# Tuning a nanobody against a DUF402 domain-containing protein

The target is a DUF402 domain-containing protein from Paenibacillaceae.

Target sequence: MPKYEIFKQDNWNMILADVKGTKIEVLEISSEWGEDKHVFYSRPEMMHWVHSHYKPEEFVGRDQEYEQIIENFKKI

Starting nanobody, numbered sequentially along the chain: QVQLVESGGALVQPGGSLRLSCAASGFTVEILIMRWYRQAPGKEREWVAGIISGFDYISYEDSVKGRFTISRDDARNTVYLQMNSLKPEDTAVYYCAARGYDERTKTFSPWYWGQGTQVTVSS

All structures and outcomes here are computed, so every statement about binding is a prediction and not a measurement.

1. The first variant changes isoleucine 33 to valine in the binder's CDR1, where Ile33 rests against Glu35 on a strand of the target. It is expected to be a weaker binder, and no reliable bound arrangement emerges. Valine keeps the branch next to the backbone but is one carbon shorter, so it may fail to reach the surface that isoleucine covers. The starting design remains the current lead.

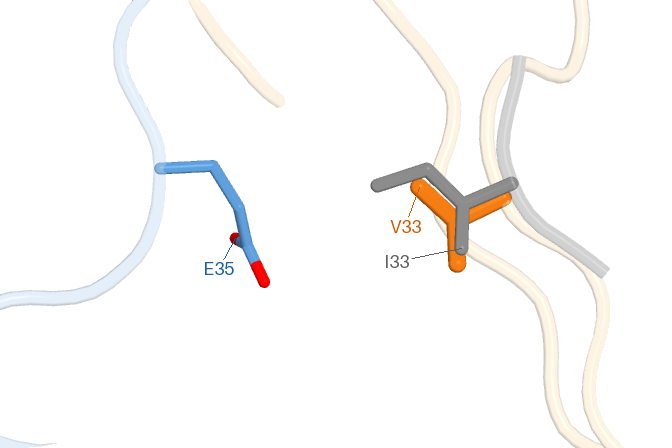
Isoleucine 33 to valine beside target Glu35, with the old side chain in gray, the new one in orange and the target in blue. The close-ups each come from a single predicted structure, whose polar contacts are dashed; the discussion ignores those that don't recur across predictions.

2. In CDR3, Phe108 lies against target Leu27, Glu35, Asp36 and Lys37. Mutating phenylalanine 108 to leucine is expected to enhance affinity, and this variant becomes the current lead. Leu108 touches only Glu35. Elsewhere, binder Glu103 switches its salt bridge from target Lys37 to Lys23, and binder Tyr57 loses a hydrogen bond to target Glu5. These contacts do not readily explain the gain, although a smaller side chain may sit more comfortably on this largely charged stretch.

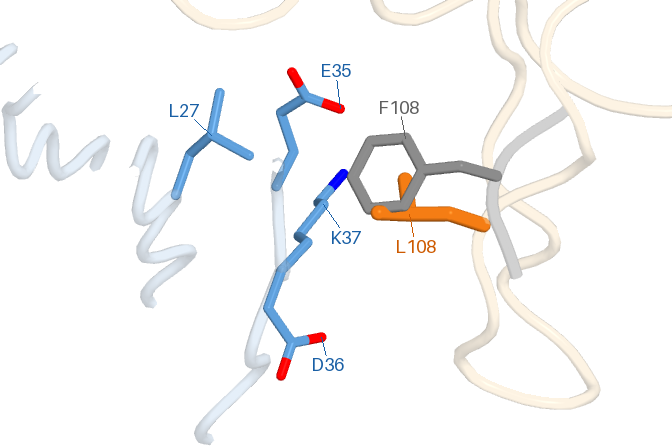
Phenylalanine 108 to leucine, with target Leu27, Glu35, Asp36 and Lys37.

3. Tyrosine 101 to serine removes a CDR3 ring that lies across target Lys37 and Val39. The mutation is computed to be unfavorable and is not kept. Ser101 forms a hydrogen bond to Lys37 but no longer packs against either residue. Lysine has a long hydrocarbon stem beneath its charge, and covering that stem together with the neighboring valine is probably worth more than an exposed hydrogen bond.

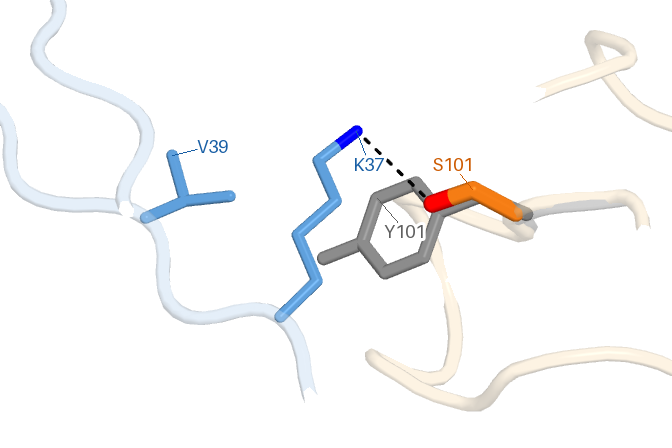
Tyrosine 101 to serine, with target Lys37 and Val39.

4. Binder Arg35, in CDR1, leans on Trp12 in a target loop and forms a salt bridge with the target's Glu35. Changing arginine 35 to isoleucine is predicted to be severely damaging. The variant cannot be placed on the target with confidence, so its contacts are unknown. A short, neutral side chain cannot pair with the glutamate's charge, and it probably lacks the reach to meet the tryptophan as well.

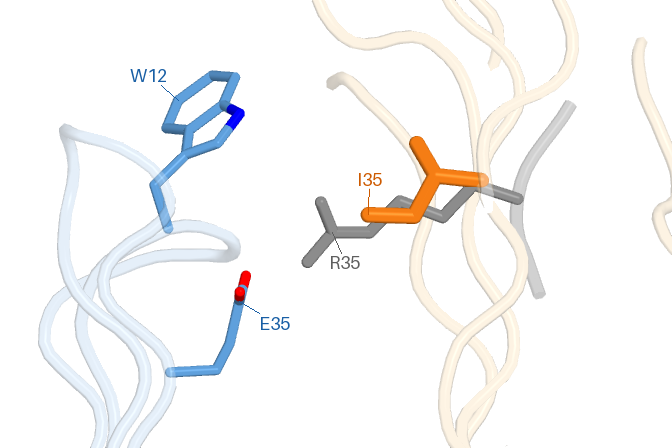
Arginine 35 to isoleucine, with target Trp12 and Glu35.

5. Leucine 108 to isoleucine alters the shape, but not the size, of the CDR3 residue touching target Glu35. This is expected to reduce affinity, so leucine stays. Ile108 contacts both Glu35 and Asp36, and binder Leu32 gains a contact with target Lys37. The added contacts do not account for the loss. One possibility is that branching closer to the backbone suits the conformation of this loop less well.

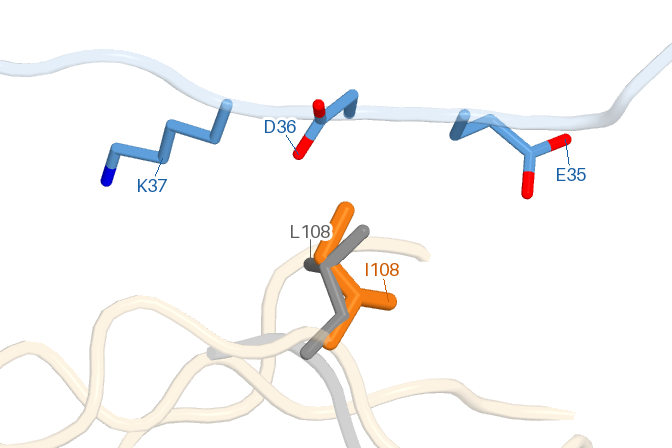
Leucine 108 to isoleucine, with target Glu35, Asp36 and Lys37.

6. Isoleucine 33 to tyrosine puts an aromatic ring where CDR1 meets target Glu35. The result is expected to be a weaker binder than the current lead. Tyr33 keeps that contact and also reaches target Ile29, but binder Arg35 loses its salt bridge to Glu35, and framework Trp47 loses contact with target Asn11. The ring appears to gain its extra surface by disturbing its neighbors. With valine also unfavorable, this site seems to suit a side chain of about isoleucine's size.

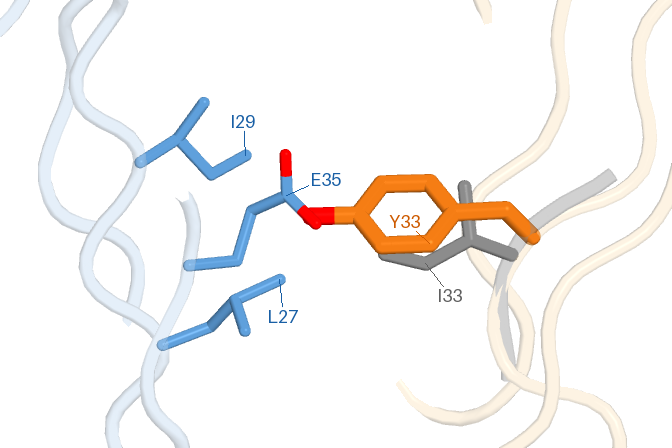
Isoleucine 33 to tyrosine, with target Leu27, Ile29 and Glu35.

7. Glutamate 30 to aspartate shortens a CDR1 side chain that has no consistent contact with the target. The mutation is predicted to be tolerated, with no clear gain, and the current lead keeps glutamate. Asp30 likewise finds no lasting partner. Since the negative charge is preserved and neither residue engages the target, the difference in length probably has little to act on.

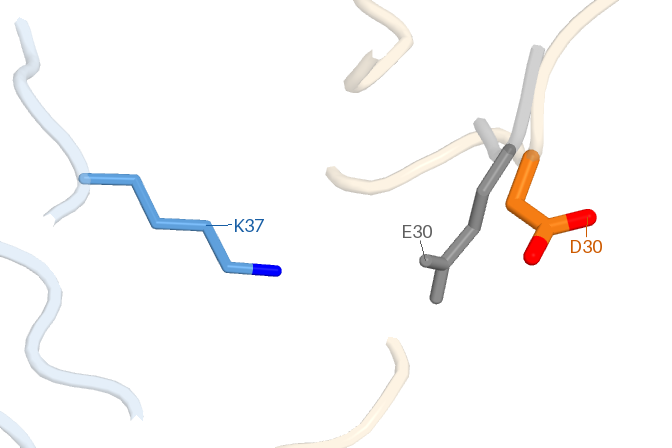
Glutamate 30 to aspartate, with target Lys37.

8. Lys106 in CDR3 only grazes Tyr41, in a loop of the target. Mutating lysine 106 to glycine is computed to be about neutral, and the change is not carried forward. Gly106 makes no persistent contact with the target. That a whole charged side chain can go with so little effect suggests that this glancing contact contributes little in the current lead.

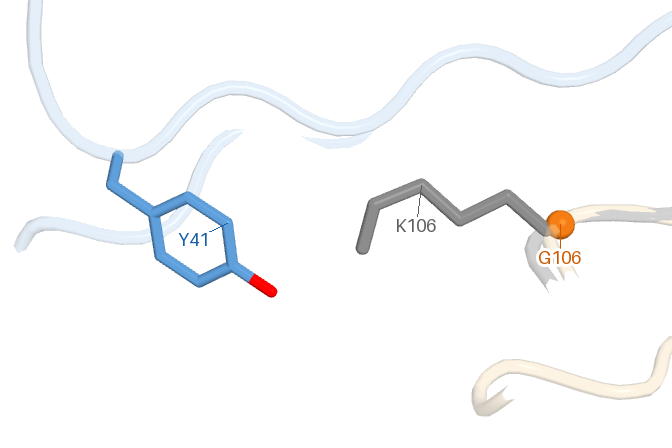
Lysine 106 to glycine, with target Tyr41.

9. Phenylalanine 55 to methionine replaces a CDR2 ring that spans Leu16, Ala17 and Asp18 on one target strand and Glu25, Val26 and Leu27 on another. It is expected to reduce affinity sharply. Met55 still touches all of these except Ala17, while binder Asp56 loses a salt bridge to target Lys3. Touching similar residues does not guarantee a similar fit: a flexible chain probably covers this patch less snugly than a flat, rigid ring, and gives up more freedom on binding.

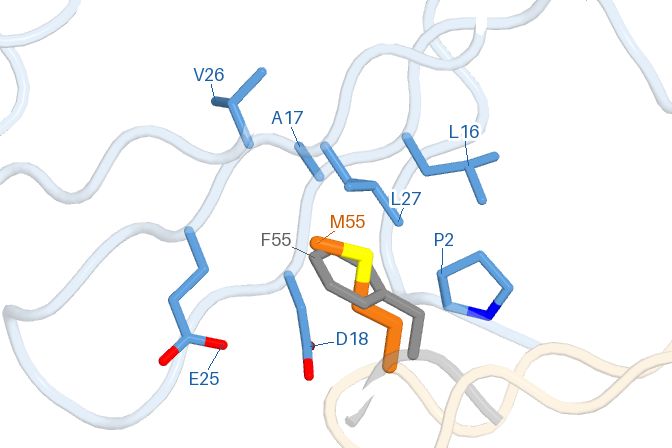
Phenylalanine 55 to methionine, with target Leu16, Ala17, Asp18, Glu25, Val26 and Leu27.

10. Arginine 35 to tyrosine offers a large, polar ring in place of the binder residue that bridges target Trp12 and Glu35. The variant is expected to be a much weaker binder, and its position on the target is uncertain. Tyrosine could in principle pack against tryptophan and donate a hydrogen bond to glutamate. It seems that these abilities cannot replace arginine's positive charge and flexible reach.

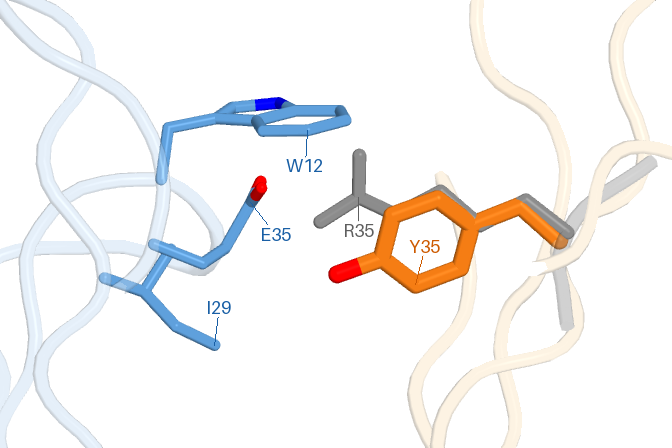
Arginine 35 to tyrosine, with target Trp12, Ile29 and Glu35.

11. Tyrosine 101 to glutamine exchanges the CDR3 ring over target Lys37 and Val39 for a flexible amide. This mutation is computed to be strongly unfavorable, and it yields no dependable model of the complex. Glutamine is longer than serine yet does not rescue the position, which suggests that the site needs a broad nonpolar face more than length or hydrogen bonding.

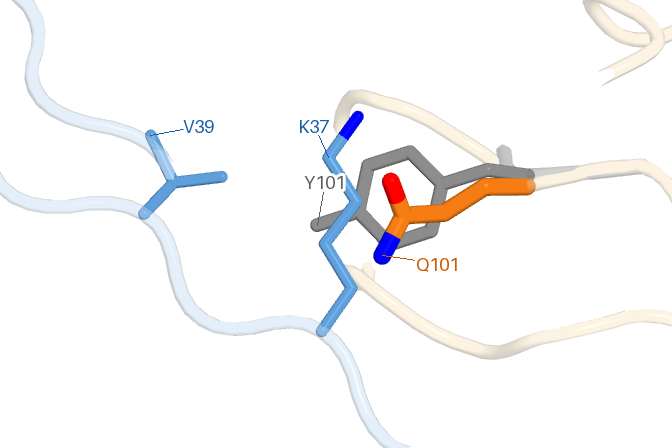
Tyrosine 101 to glutamine, overlaid on the current lead's pose, with target Lys37 and Val39.

12. Ile52 in CDR2 sits against target Leu27. Changing isoleucine 52 to leucine is predicted to be highly damaging, and no convincing binding geometry is found. The two residues have the same composition and similar hydrophobicity, so shape is the likely cause. Moving the branch outward may spoil the fit against Leu27 or shift the CDR2 segment that carries Phe55.

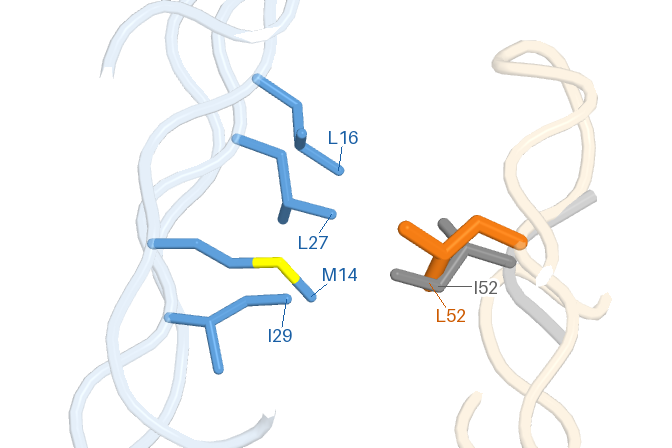
Isoleucine 52 to leucine, with target Met14, Leu16, Leu27 and Ile29.

13. Isoleucine 52 to valine trims one carbon from the same binder contact with target Leu27. This variant is expected to be a weaker binder, though the loss is smaller than with leucine. Val52 still meets Leu27, and binder Leu32 picks up a contact with target Lys37. Valine shares isoleucine's branch next to the backbone, which may preserve the local geometry while filling the space less completely. Isoleucine is retained.

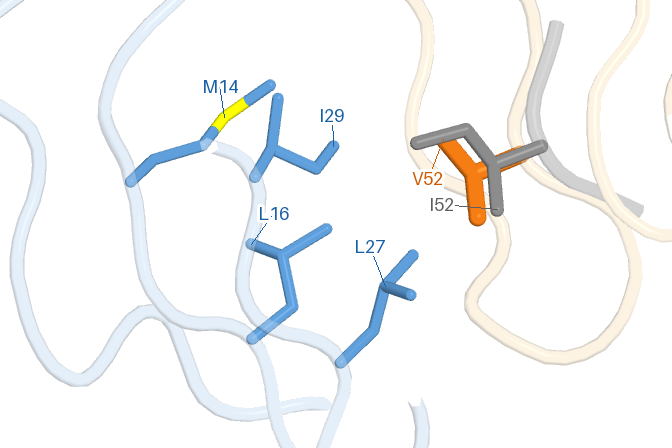
Isoleucine 52 to valine, with target Met14, Leu16, Leu27 and Ile29.

14. Tyrosine 101 to phenylalanine removes only the hydroxyl from the CDR3 ring covering target Lys37 and Val39. The mutation is predicted to be advantageous and joins Leu108 in the current lead. Phe101 keeps both contacts, and binder Lys106 now also rests on Val39. The ring thus appears to be the useful part of tyrosine. The hydroxyl may have been costly to withdraw from water, or may have hindered close packing of the loop.

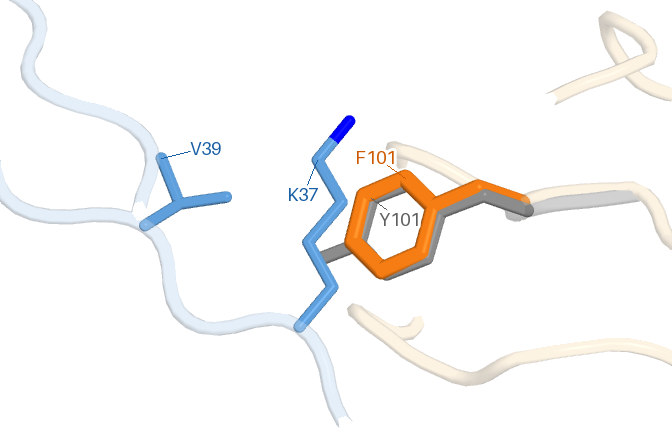
Tyrosine 101 to phenylalanine, with target Lys37 and Val39.

15. Glycine 54 to glutamine adds a side chain where CDR2 only brushes target Lys3 and Asp18. The change is computed to be favorable, and the variant becomes the current lead. Gln54 makes a backbone hydrogen bond with Lys3, packs against Asp18, and forms hydrogen bonds to target Asp18, Glu25 and Lys37. Binder Asp56 loses its salt bridge to Lys3. An amide can both donate and accept hydrogen bonds, which probably suits this cluster of mixed charges well enough to outweigh the lost ion pair.

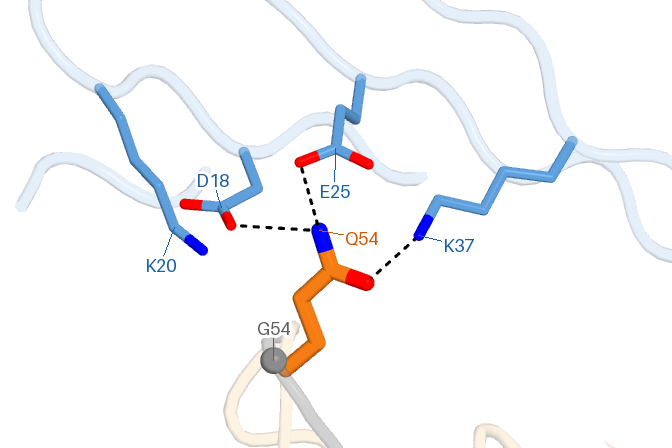
Glycine 54 to glutamine, with target Asp18, Lys20, Glu25 and Lys37.

16. With Gln54 in place, phenylalanine 101 to serine takes away the binder's ring over target Lys37 and Val39. The variant is expected to be a far weaker binder. Ser101 again forms a hydrogen bond to Lys37, but Gln54 no longer packs against target Asp18, and target Asn11 loses both its hydrogen bond with binder Tyr57 and its contact with binder Ser59. These losses in CDR2 suggest that the CDR3 ring helps to seat the whole nanobody.

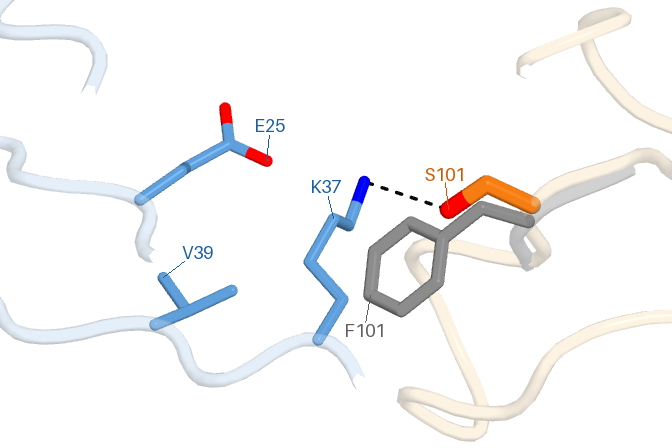
Phenylalanine 101 to serine, with target Glu25, Lys37 and Val39.

17. Arginine 35 to phenylalanine places a nonpolar ring at the CDR1 position that contacts target Trp12 and pairs with target Glu35. It is expected to reduce affinity greatly, and the variant has no well-defined placement on the target. Isoleucine, tyrosine and phenylalanine differ in shape but all lack a positive charge, so loss of the salt bridge is the simplest shared explanation. Arginine stays.

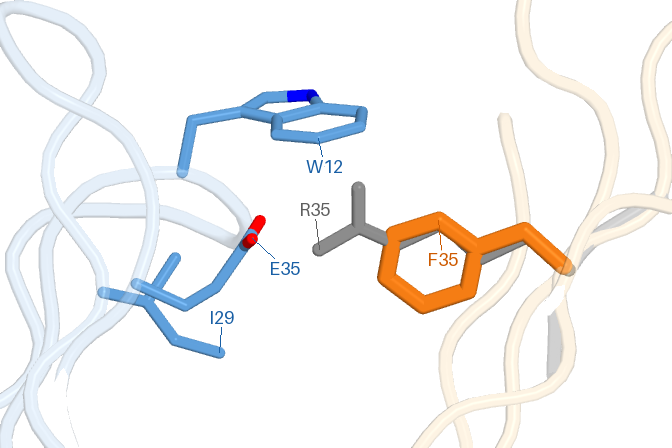
Arginine 35 to phenylalanine, overlaid on the current lead's pose, with target Trp12, Ile29 and Glu35.

The best design is variant 15, which combines phenylalanine 108 to leucine, tyrosine 101 to phenylalanine and glycine 54 to glutamine. It is expected to be a much stronger binder than the starting nanobody, and its interface is modeled with confidence.

Final sequence: QVQLVESGGALVQPGGSLRLSCAASGFTVEILIMRWYRQAPGKEREWVAGIISQFDYISYEDSVKGRFTISRDDARNTVYLQMNSLKPEDTAVYYCAARGFDERTKTLSPWYWGQGTQVTVSS

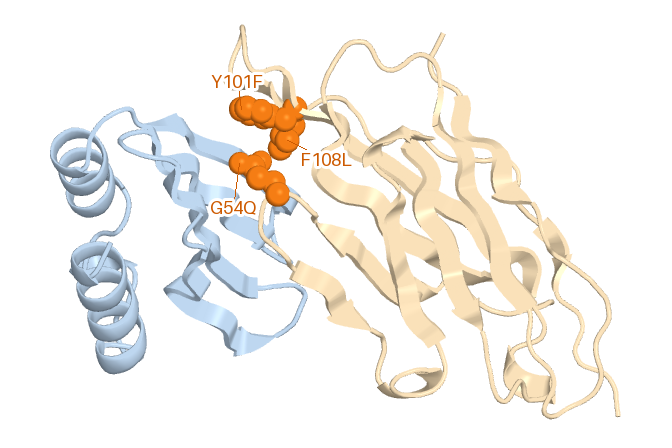
The whole final complex, with the target in pale blue, the binder in pale orange and the side chains that differ from the start as orange spheres.

The predictions favor a binder that covers the nonpolar patches on the target's strands and supplies partners for the charges around them. Binder position 35 calls for arginine, which joins Arg99 in pairing with target Glu35. Phenylalanine is preferred at position 55, over target Leu16 and Leu27, and at position 101, over target Lys37 and Val39. Glutamine at 54 links target Asp18, Glu25 and Lys37. The aliphatic sites are selective about shape, favoring isoleucine at 33 and 52 and leucine at 108. Binder Trp47, Tyr57 and Ser59 also meet the target's Asn11 loop, and Trp111 contacts target Glu35, though these residues, like Arg99, are untested by mutation.

The predictions argue against hydrophobic or aromatic replacements for Arg35, methionine at 55, serine or glutamine at 101, and a bulky ring at 33. Even exchanges among isoleucine, leucine and valine are computed to be costly where the interface packs, whereas the changes at the peripheral positions 30 and 106 make little difference. On this surface, the fit and chemistry of a side chain appear to matter more than how many residues it touches.